# Interface mutants of a minibinder against a tyrosine-protein phosphatase

The target is a tyrosine-protein phosphatase from Lactobacillales.

Target sequence: MIDLHCHILPNIDDGPDSVAAAVAMAKKAVNQGIQHVLCTPHYNDKYHNKKNEIISAVDELQFILDDKKIPLKLYEGQEVRIFRELEEAIARDEILFADVTDRYLLVEFPSDEIPIYAERLMYDLRVKEIVPIIVHPERNRGFQKDTEAIYSFLSMGCLAQLTAPSLIGRFGKEVQKLSHHFVANHIVQMIASDAHGINKRNFYLKEAYQYVARHFGHDLVHDMKEVSRSIINGDEVSFTPYK

Starting binder sequence: MKSFREIAEEAYEKHLKKYEALLAKGDNSPETLSELSYLLRMMEGVAHLIEIFKKEEAGEDPDDDDRRWRR

Structure prediction before any mutation:
């Protein structure tokens, strides 16, 4: 399994506050059957980690995991909070993408709204052959109030990523119901953990895929896993069109 | 609209330009060495993608192992 969304780097954001806590998360990921993790620290008003700081943090943690014989591969990435100047920040080479071709970009919307500039900004990124991945739309109040609003982003070629605990009810029944709807209608193409620790905000990626298998079948599990593999490798995403 | 091969070729040139500029500074700090190593890994991964996309454009079936991981 591949996890495209994990706050595992120690002392860099609201994830683990120690190397020991980061190592505990890595062991939990292996126990979930995860072999590859995209490390996605926050890039927002509170956390301003530079690209080279993230690269160094990934190398340091990977060295520790290898020394401890923990069989987990780490990849450099970022969870970017959407902001008006994002396109300029990309042009200045300040942003980490999910892949080797700088194509797939994890984009977080504010929890309480869909910003009025979001559609234009996502369109402008698509014109540059960048593919935004809107993360955890099921946890955004704007999409919760208007579930159809996501289709404007999908129609321009954006992707969407579901957070694993949402699907299994860890954020409540209303978030779970919306998550199920997003999977059923092919609104989301992938699932990731968004894990921050092993006690609060745990992985649940294995359990989320088991949920998909039970409710939608094993072919959809396979297709979602292939999307995650294609993204981390910078390959073309092939997925059943949304409904 | 650019092909996937054209996008990959542009990414390779971007990574190479950054690598050469960073190398020319002569900085041997651990942070710089990590970034140089990262850029080499990115270029290697992109080079594999370019080969795959060229085979697809020629109507060949690429090896799935070549697409598996950037390392």
């Amino acid at each position: 399994m591949i996890d495209l969304h994990c706050h595992i780097l120690p002392n860099i954001d609201d994830g683990p506050d120690s190397v020991a806590a980061a190592v505990a998360m890595a062991k939990k990921a292996v126990n979930q059957g995860i072999q590859h993790v995209l490390c996605t620290p926050h890039y927002n008003d509170k956390y301003h980690n530079k690209k080279n700081e993230i690269i160094s943090a990934v190398d340091e943690l990977q060295f520790i995991l290898d020394d401890k014989k923990i069989p987990l591969k780490l990849y450099e990435g970022q969870e970017v909070r959407i902001f008006r100047e994002l396109e300029e920040a990309i042009a200045r080479d300040e942003i980490l993408f999910a892949d080797v071709t700088d194509r797939y970009l994890l984009v977080e919307f504010p929890s309480d709204e869909i910003p009025i500039y979001a559609e234009r900004l996502m369109y402008d990124l698509r014109v540059k052959e960048i593919v935004p991945i809107i993360v955890h739309p099921e946890r955004n109040r704007g999409f919760q109030k208007d579930t159809e609003a996501i289709y404007s982003f999908l129609s321009m070629g954006c992707l969407a990523q579901l957070t694993a605990p949402s699907l299994i009810g860890r954020f409540g029944k209303e978030v779970q119901k919306l998550s199920h709807h997003f999977v059923a209608n092919h609104i989301v193409q992938m699932i990731a953990s968004d894990a921050h620790g092993i006690n609060k905000r745990n992985f649940y990626l294995k359990e989320a895929y088991q949920y998909v298998a039970r409710h939608f079948g094993h072919d959809l599990v396979h297709d979602m896993k292939e999307v995650s593999r294609s993204i981390i490798n910078g390959d073309e995403v092939s997925f059943t069109p949304y409904k | 609209m650019k092909s996937f091969r054209e996008i990959a070729e542009e990414a390779y040139e971007k990574h190479l330009k950054k690598y050469e500029a960073l190398l020319a500074k002569g900085d041997n700090s651990p942070e710089t060495l990590s970034e140089l190593s990262y850029l080499l890994r990115m270029m290697e991964g992109v080079a594999h993608l370019i080969e795959i996309f060229k085979k697809e454009e020629a109507g060949e079936d690429p090896d799935d192992d070549d697409r598996r991981w950037r390392r």

All structures and binding outcomes here come from computational prediction, not measurement.

## 1. L49T

In the starting design, which is the first reference, Leu49 of helix 2 rests against target Gly234. The L49T mutant is predicted to be a much weaker binder. It has no reliably modelled pose, suggesting that the shorter, polar threonine cannot replace leucine's nonpolar contact with this target loop.

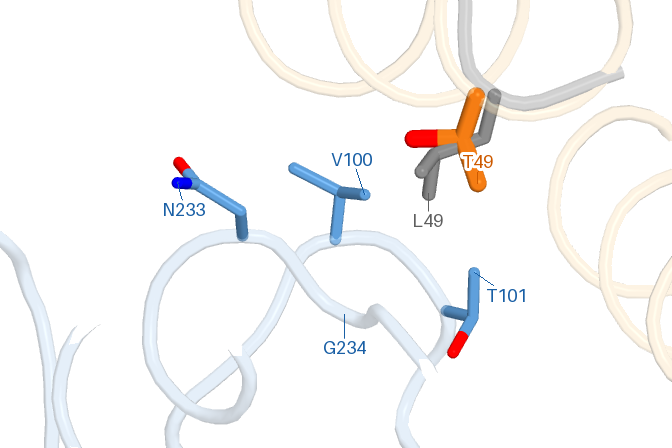
L49T is overlaid on the reference pose, with the old side chain gray, the new one orange, and target Val100, Thr101, Asn233 and Gly234 blue. These views use one predicted model apiece and draw its polar contacts as dashes; the discussion ignores those that don't recur across predictions.

## 2. E35Y and F53Y

On binder helix 2, Glu35 only grazes target Asn52 and Ile55, as Phe53 does target Asp235. The E35Y/F53Y mutant is predicted to bind far more avidly and becomes the reference.

Tyr35 lies against target Lys51 and Ile55 and hydrogen-bonds to Asp93. Tyr53 hydrogen-bonds to target Asp235, and binder Tyr38 gains contact with target Leu96. Both tyrosines seem to turn marginal contacts into useful ones, but their contributions cannot be separated.

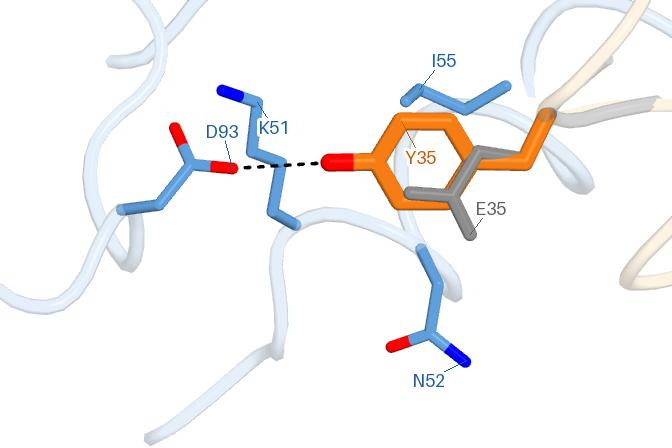
E35Y is shown with target Lys51, Asn52, Ile55 and Asp93.

## 3. F4E and I7D

On binder helix 1, Phe4 contacts target Arg103 and Glu236, and Ile7 contacts target Glu129. With F4E and I7D, the modelled complex seems far more loosely bound, and its geometry is uncertain. Together, the mutations probably remove hydrophobic packing and bring negative charge near the target's glutamates.

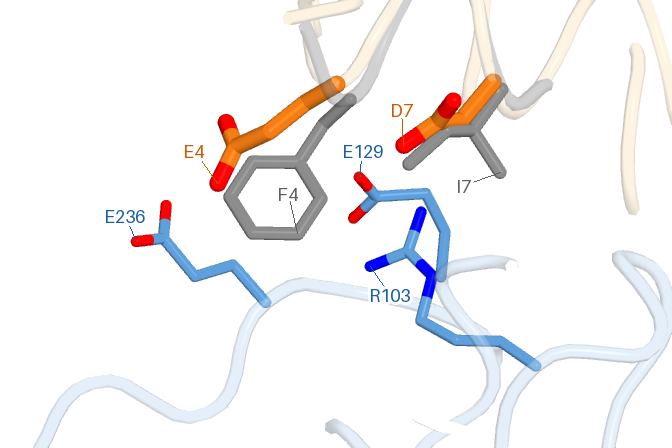
F4E and I7D are overlaid on the reference pose beside target Arg103, Glu129 and Glu236.

## 4. R41Y and L49E

R41Y and L49E alter binder helix 2, where Arg41 forms salt bridges with target Asp59 and Glu76, and Leu49 meets target Gly234 and Asp235. The predicted outcome is a steep decline in binding, with no dependable pose. Lost charge pairing, repulsion between the new glutamate and target Asp235, or both may be responsible.

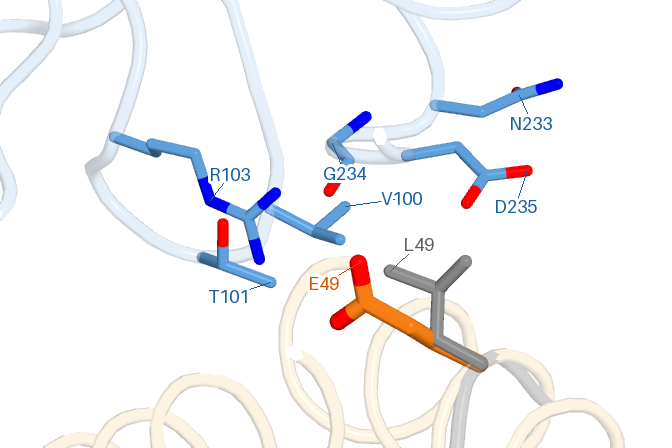
L49E is overlaid on the reference pose near target Gly234 and Asp235.

## 5. V46I

V46I adds one carbon to binder Val46, which sits on helix 2 against target Val100. The mutant is computed to be much weaker than the reference and cannot be placed confidently on the target. Both side chains are hydrophobic, so a lack of room is a plausible cause.

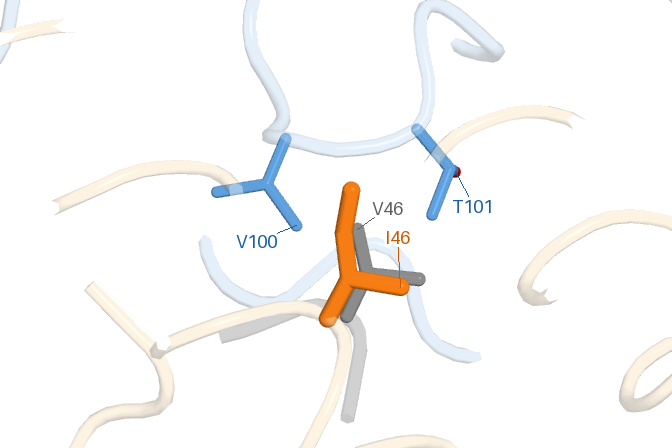
V46I is shown with target Val100 and Thr101.

## 6. Y35W

Binder Tyr35 touches target Lys51 and Ile55 and hydrogen-bonds to Asp93. The Y35W mutant is expected to bind about as well as the reference, which is retained.

Trp35 covers target Asn52 and Ile55 without that hydrogen bond, and binder Arg41 loses its bridge to target Asp59. Elsewhere, binder Arg67 gains a backbone hydrogen bond to target Asn233, and binder Arg68 meets target Arg229. These gains and losses may cancel.

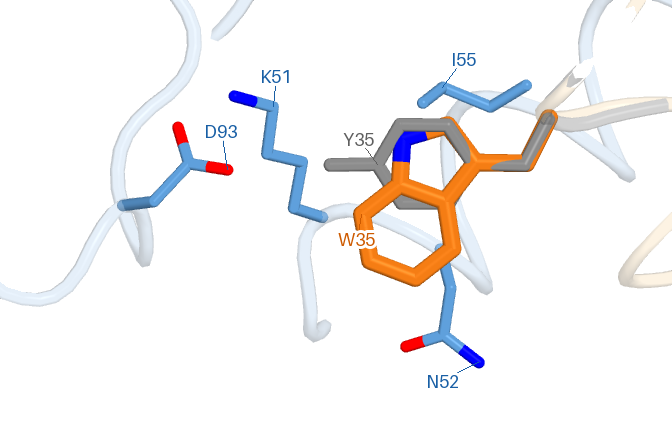
Y35W is shown with target Lys51, Asn52, Ile55 and Asp93.

## 7. A8T

Ala8 of binder helix 1 just brushes target Thr101. With A8T, the predicted complex seems more loosely bound. Thr8 makes the same faint contact, so the contacts do not explain the decline, although threonine's lower helix propensity could contribute.

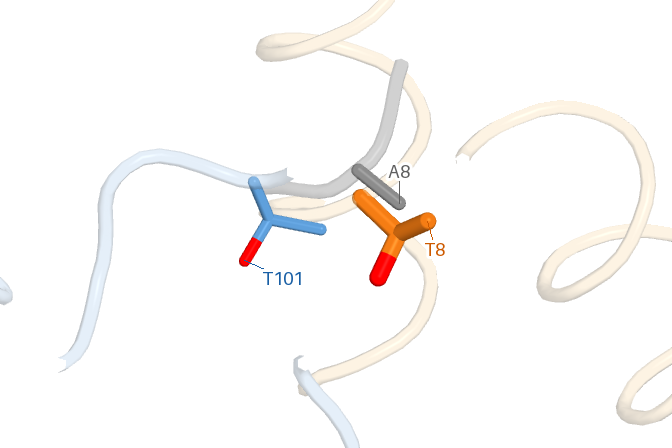
A8T is shown with target Thr101.

## 8. K18E

K18E reverses the charge of binder Lys18, a helix 1 residue that forms a salt bridge with target Asp93 while lying near target Lys51. The computed outcome is a large drop in binding, and no trustworthy pose emerges. Repulsion from Asp93 probably outweighs any attraction to Lys51.

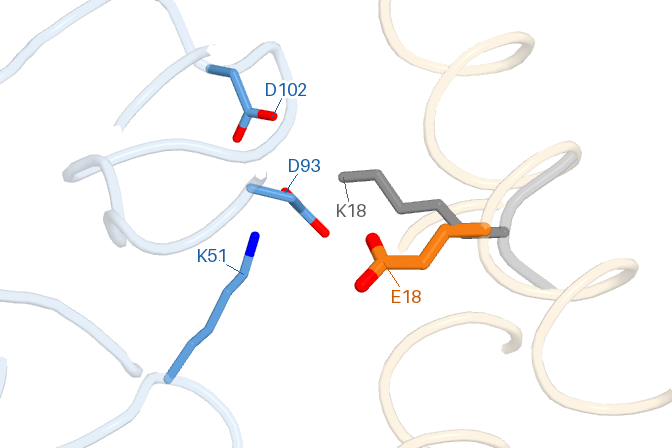
K18E is overlaid on the reference pose beside target Lys51, Asp93 and Asp102.

## 9. A8R

A8R replaces binder Ala8, which scarcely reaches target Thr101, with a long, charged residue. The mutant is predicted to be the weaker binder by a wide margin.

Arg8 presses against target Thr101 and forms a salt bridge with target Asp235. However, binder Arg67 loses its own bridge to Asp235, and binder Phe4 loses contact with target Arg103. The arginine appears to make its contacts at the expense of existing ones.

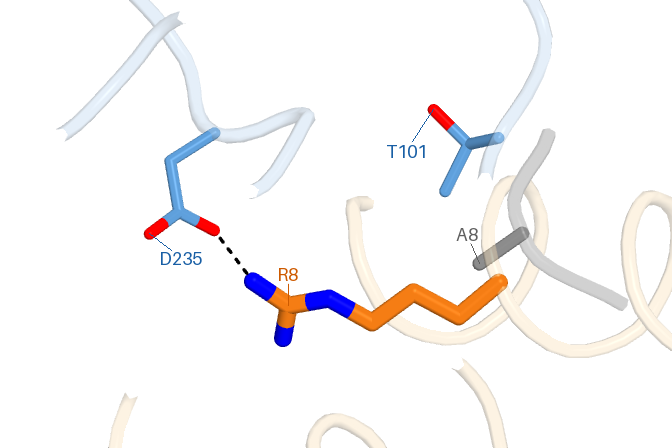
A8R is shown with target Thr101 and Asp235.

## 10. R41N

Binder Arg41 pairs with target Asp59 and Glu76. The R41N mutant is expected to bind far less avidly than the reference, and its placement is unresolved. Short, neutral asparagine cannot form either salt bridge. The result suggests that losing this arginine could also suffice to explain the R41Y/L49E decline.

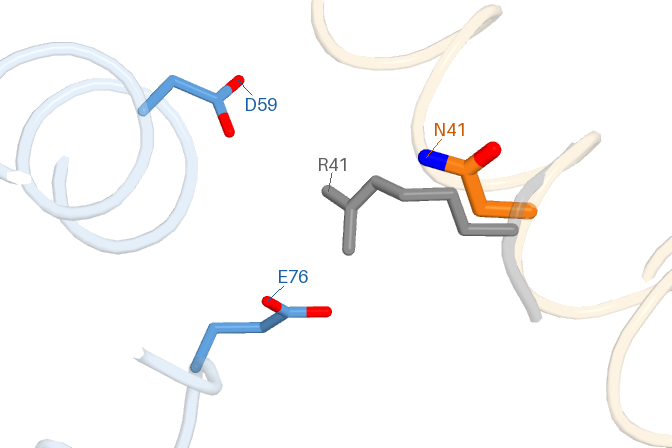
R41N is shown with target Asp59 and Glu76.

## 11. R70Y

In the reference, Arg70 of the binder's C-terminal loop makes only glancing contact with target Tyr75 and Asn233. With R70Y, the modelled complex seems more tightly bound, and this mutant becomes the reference.

Tyr70 settles against target Ile2, His36, Arg229 and Ile232, a partly hydrophobic patch that likely suits a neutral ring better than another positive charge. Binder Glu31 also gains a hydrogen bond to target Asn52. The improvement comes even though binder Arg68 approaches the like-charged Arg229 and binder Arg41 loses its bridge to target Asp59.

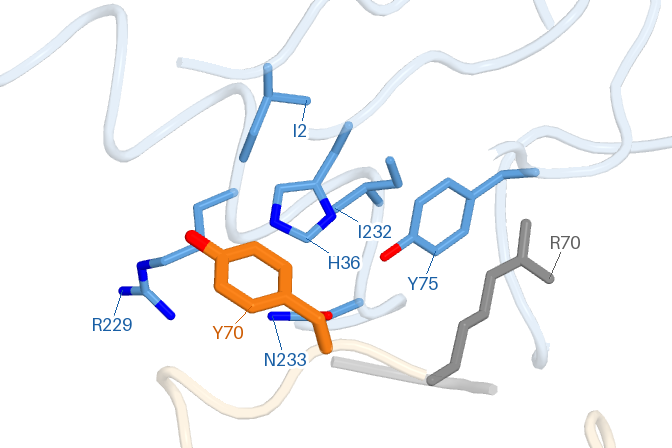
R70Y is shown with the old binder overlaid on the new pose, near target Ile2, His36, Arg229 and Ile232.

## 12. R71T

R71T shortens the binder's terminal Arg71, which lies against target Tyr75 and Val100 and hydrogen-bonds to the target backbone at Ala98 and Ile232. Predicted binding is essentially unchanged, and the reference stands. Thr71 keeps only the Val100 contact, suggesting that the others add little net stability.

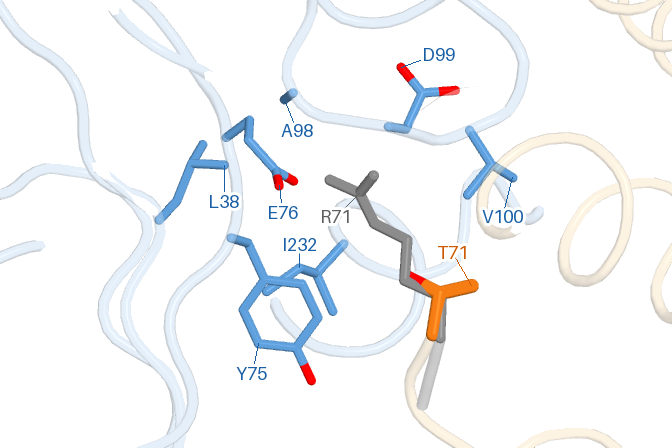
R71T is shown with target Tyr75, Ala98, Val100 and Ile232.

## 13. H15L

H15L replaces His15 of binder helix 1, which hydrogen-bonds to the backbone of target Val100. The mutant is computed to be a far weaker binder, without a well-defined pose. Leucine's side chain cannot make this bond and may leave a target backbone group without a polar partner.

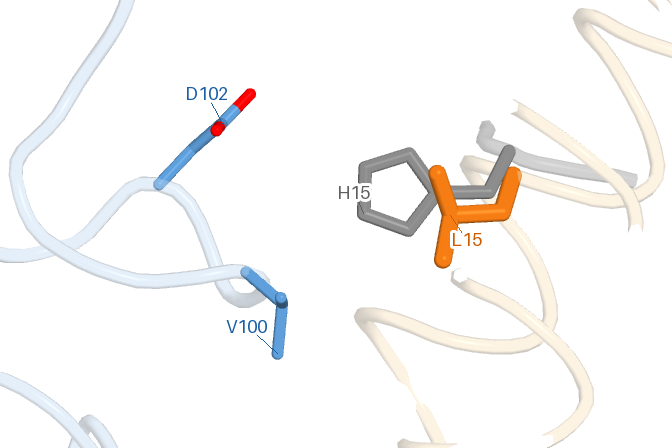
H15L is shown with target Val100 and Asp102.

## 14. K14R

Lys14 of binder helix 1 forms a salt bridge with target Asp102. The K14R mutant is predicted to bind about as well as the reference and is not carried forward. Arg14 keeps the bridge and adds a hydrogen bond to the backbone of target Thr101. The shared positive charge may matter more than the extra bond.

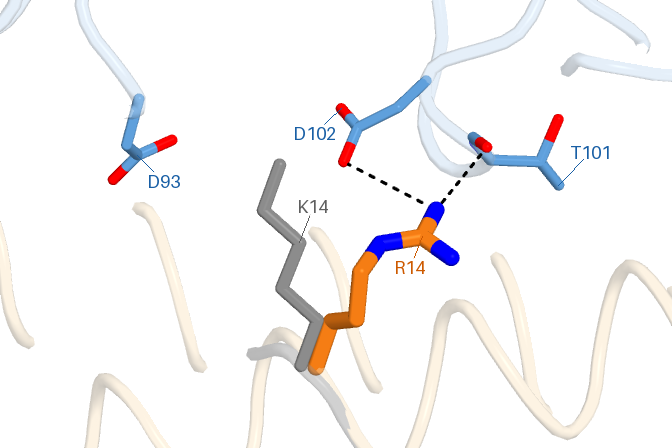
K14R is shown with target Asp93, Thr101 and Asp102.

## 15. R71W

Binder Arg71 contacts target Tyr75 and Val100 and the backbone of Ala98 and Ile232. With R71W, the modelled complex seems about as tightly bound, so arginine stays. Trp71 preserves these contacts except the hydrogen bond to Ala98. Together with R71T, this points to a tolerant chain end.

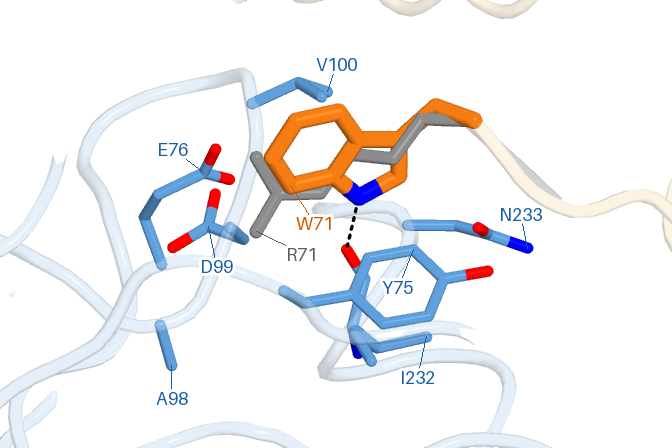
R71W is shown with target Tyr75, Ala98, Val100 and Ile232.

## 16. E31A

E31A trims Glu31 of binder helix 2, which touches and hydrogen-bonds to target Asn52. The computed outcome is no appreciable change in binding, and the reference is kept. Ala31 merely skims target Ser56. The lost bond may be worth little because water can substitute for it.

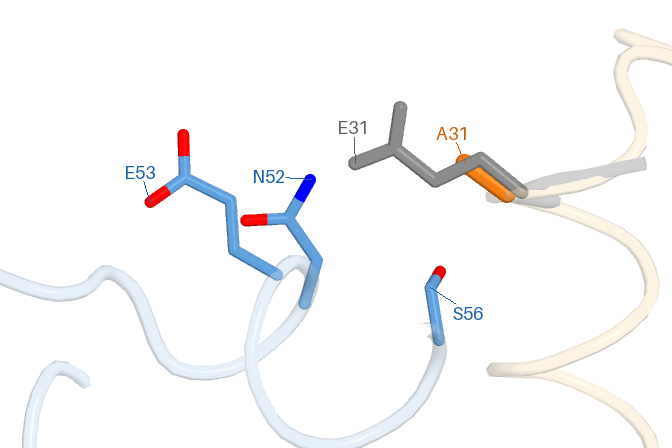
E31A is shown with target Asn52, Glu53 and Ser56.

## 17. Y70I

Y70I replaces binder Tyr70, which rests on target Ile2, His36, Arg229 and Ile232. The mutant is predicted to be the stronger binder and becomes the reference.

Ile70 keeps the first three contacts, binder Arg71 now lies against target Ile232, and binder Trp69 gains a backbone hydrogen bond to target Arg229. Binder Glu31 and Arg67 lose their respective links to target Asn52 and Asp235. The compact hydrophobic side chain may let the tail fit more closely.

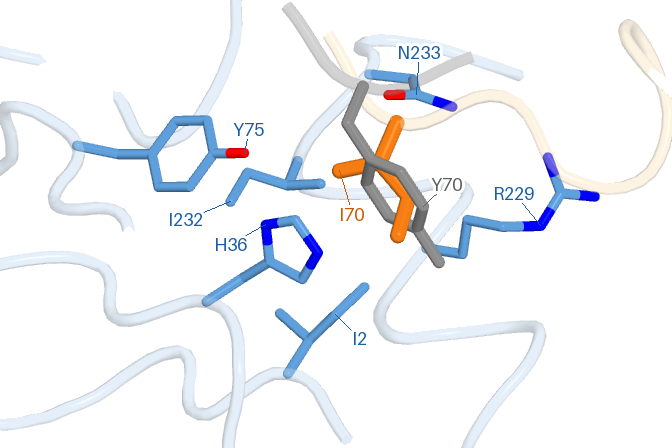
Y70I is shown with target Ile2, His36, Arg229 and Ile232.

## Final design and target preferences

The best design overall carries E35Y, F53Y and R70I and is predicted to bind far more strongly than the start, with a confidently modelled interface.

Final binder sequence: MKSFREIAEEAYEKHLKKYEALLAKGDNSPETLSYLSYLLRMMEGVAHLIEIYKKEEAGEDPDDDDRRWIR

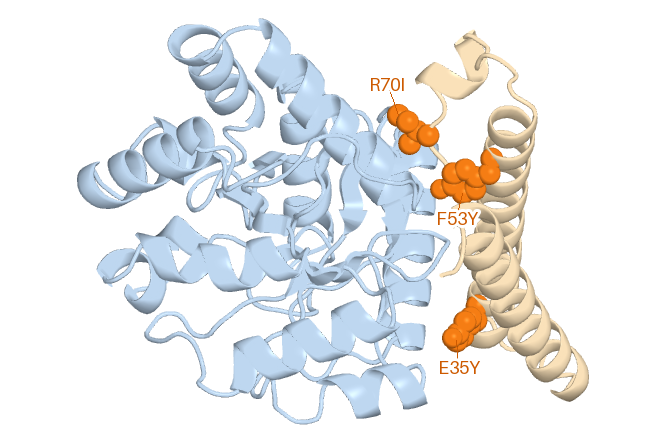
The final complex is shown with the target pale blue, the binder pale orange, and the side chains changed by E35Y, F53Y and R70I as orange spheres.

The predictions favor positive binder residues opposite the target's acids: Lys18 at Asp93, Arg41 at Glu76, and lysine or arginine in position 14 at Asp102. They also favor keeping binder His15 for its hydrogen bond to the backbone of target Val100.

For packing, the binder does best with Val46 against target Val100, Leu49 against target Gly234, and the hydrophobic pair Phe4 and Ile7. Tyrosines at binder positions 35 and 53 are favored together, with tryptophan tolerated at 35. Position 70 prefers an uncharged side chain against target Ile2, His36 and Arg229, with isoleucine ahead of tyrosine. Binder positions 31 and 71 tolerate the substitutions tried.

The predictions argue against placing acidic residues opposite the target's carboxylates, enlarging binder Ala8 or Val46, or making position 49 polar.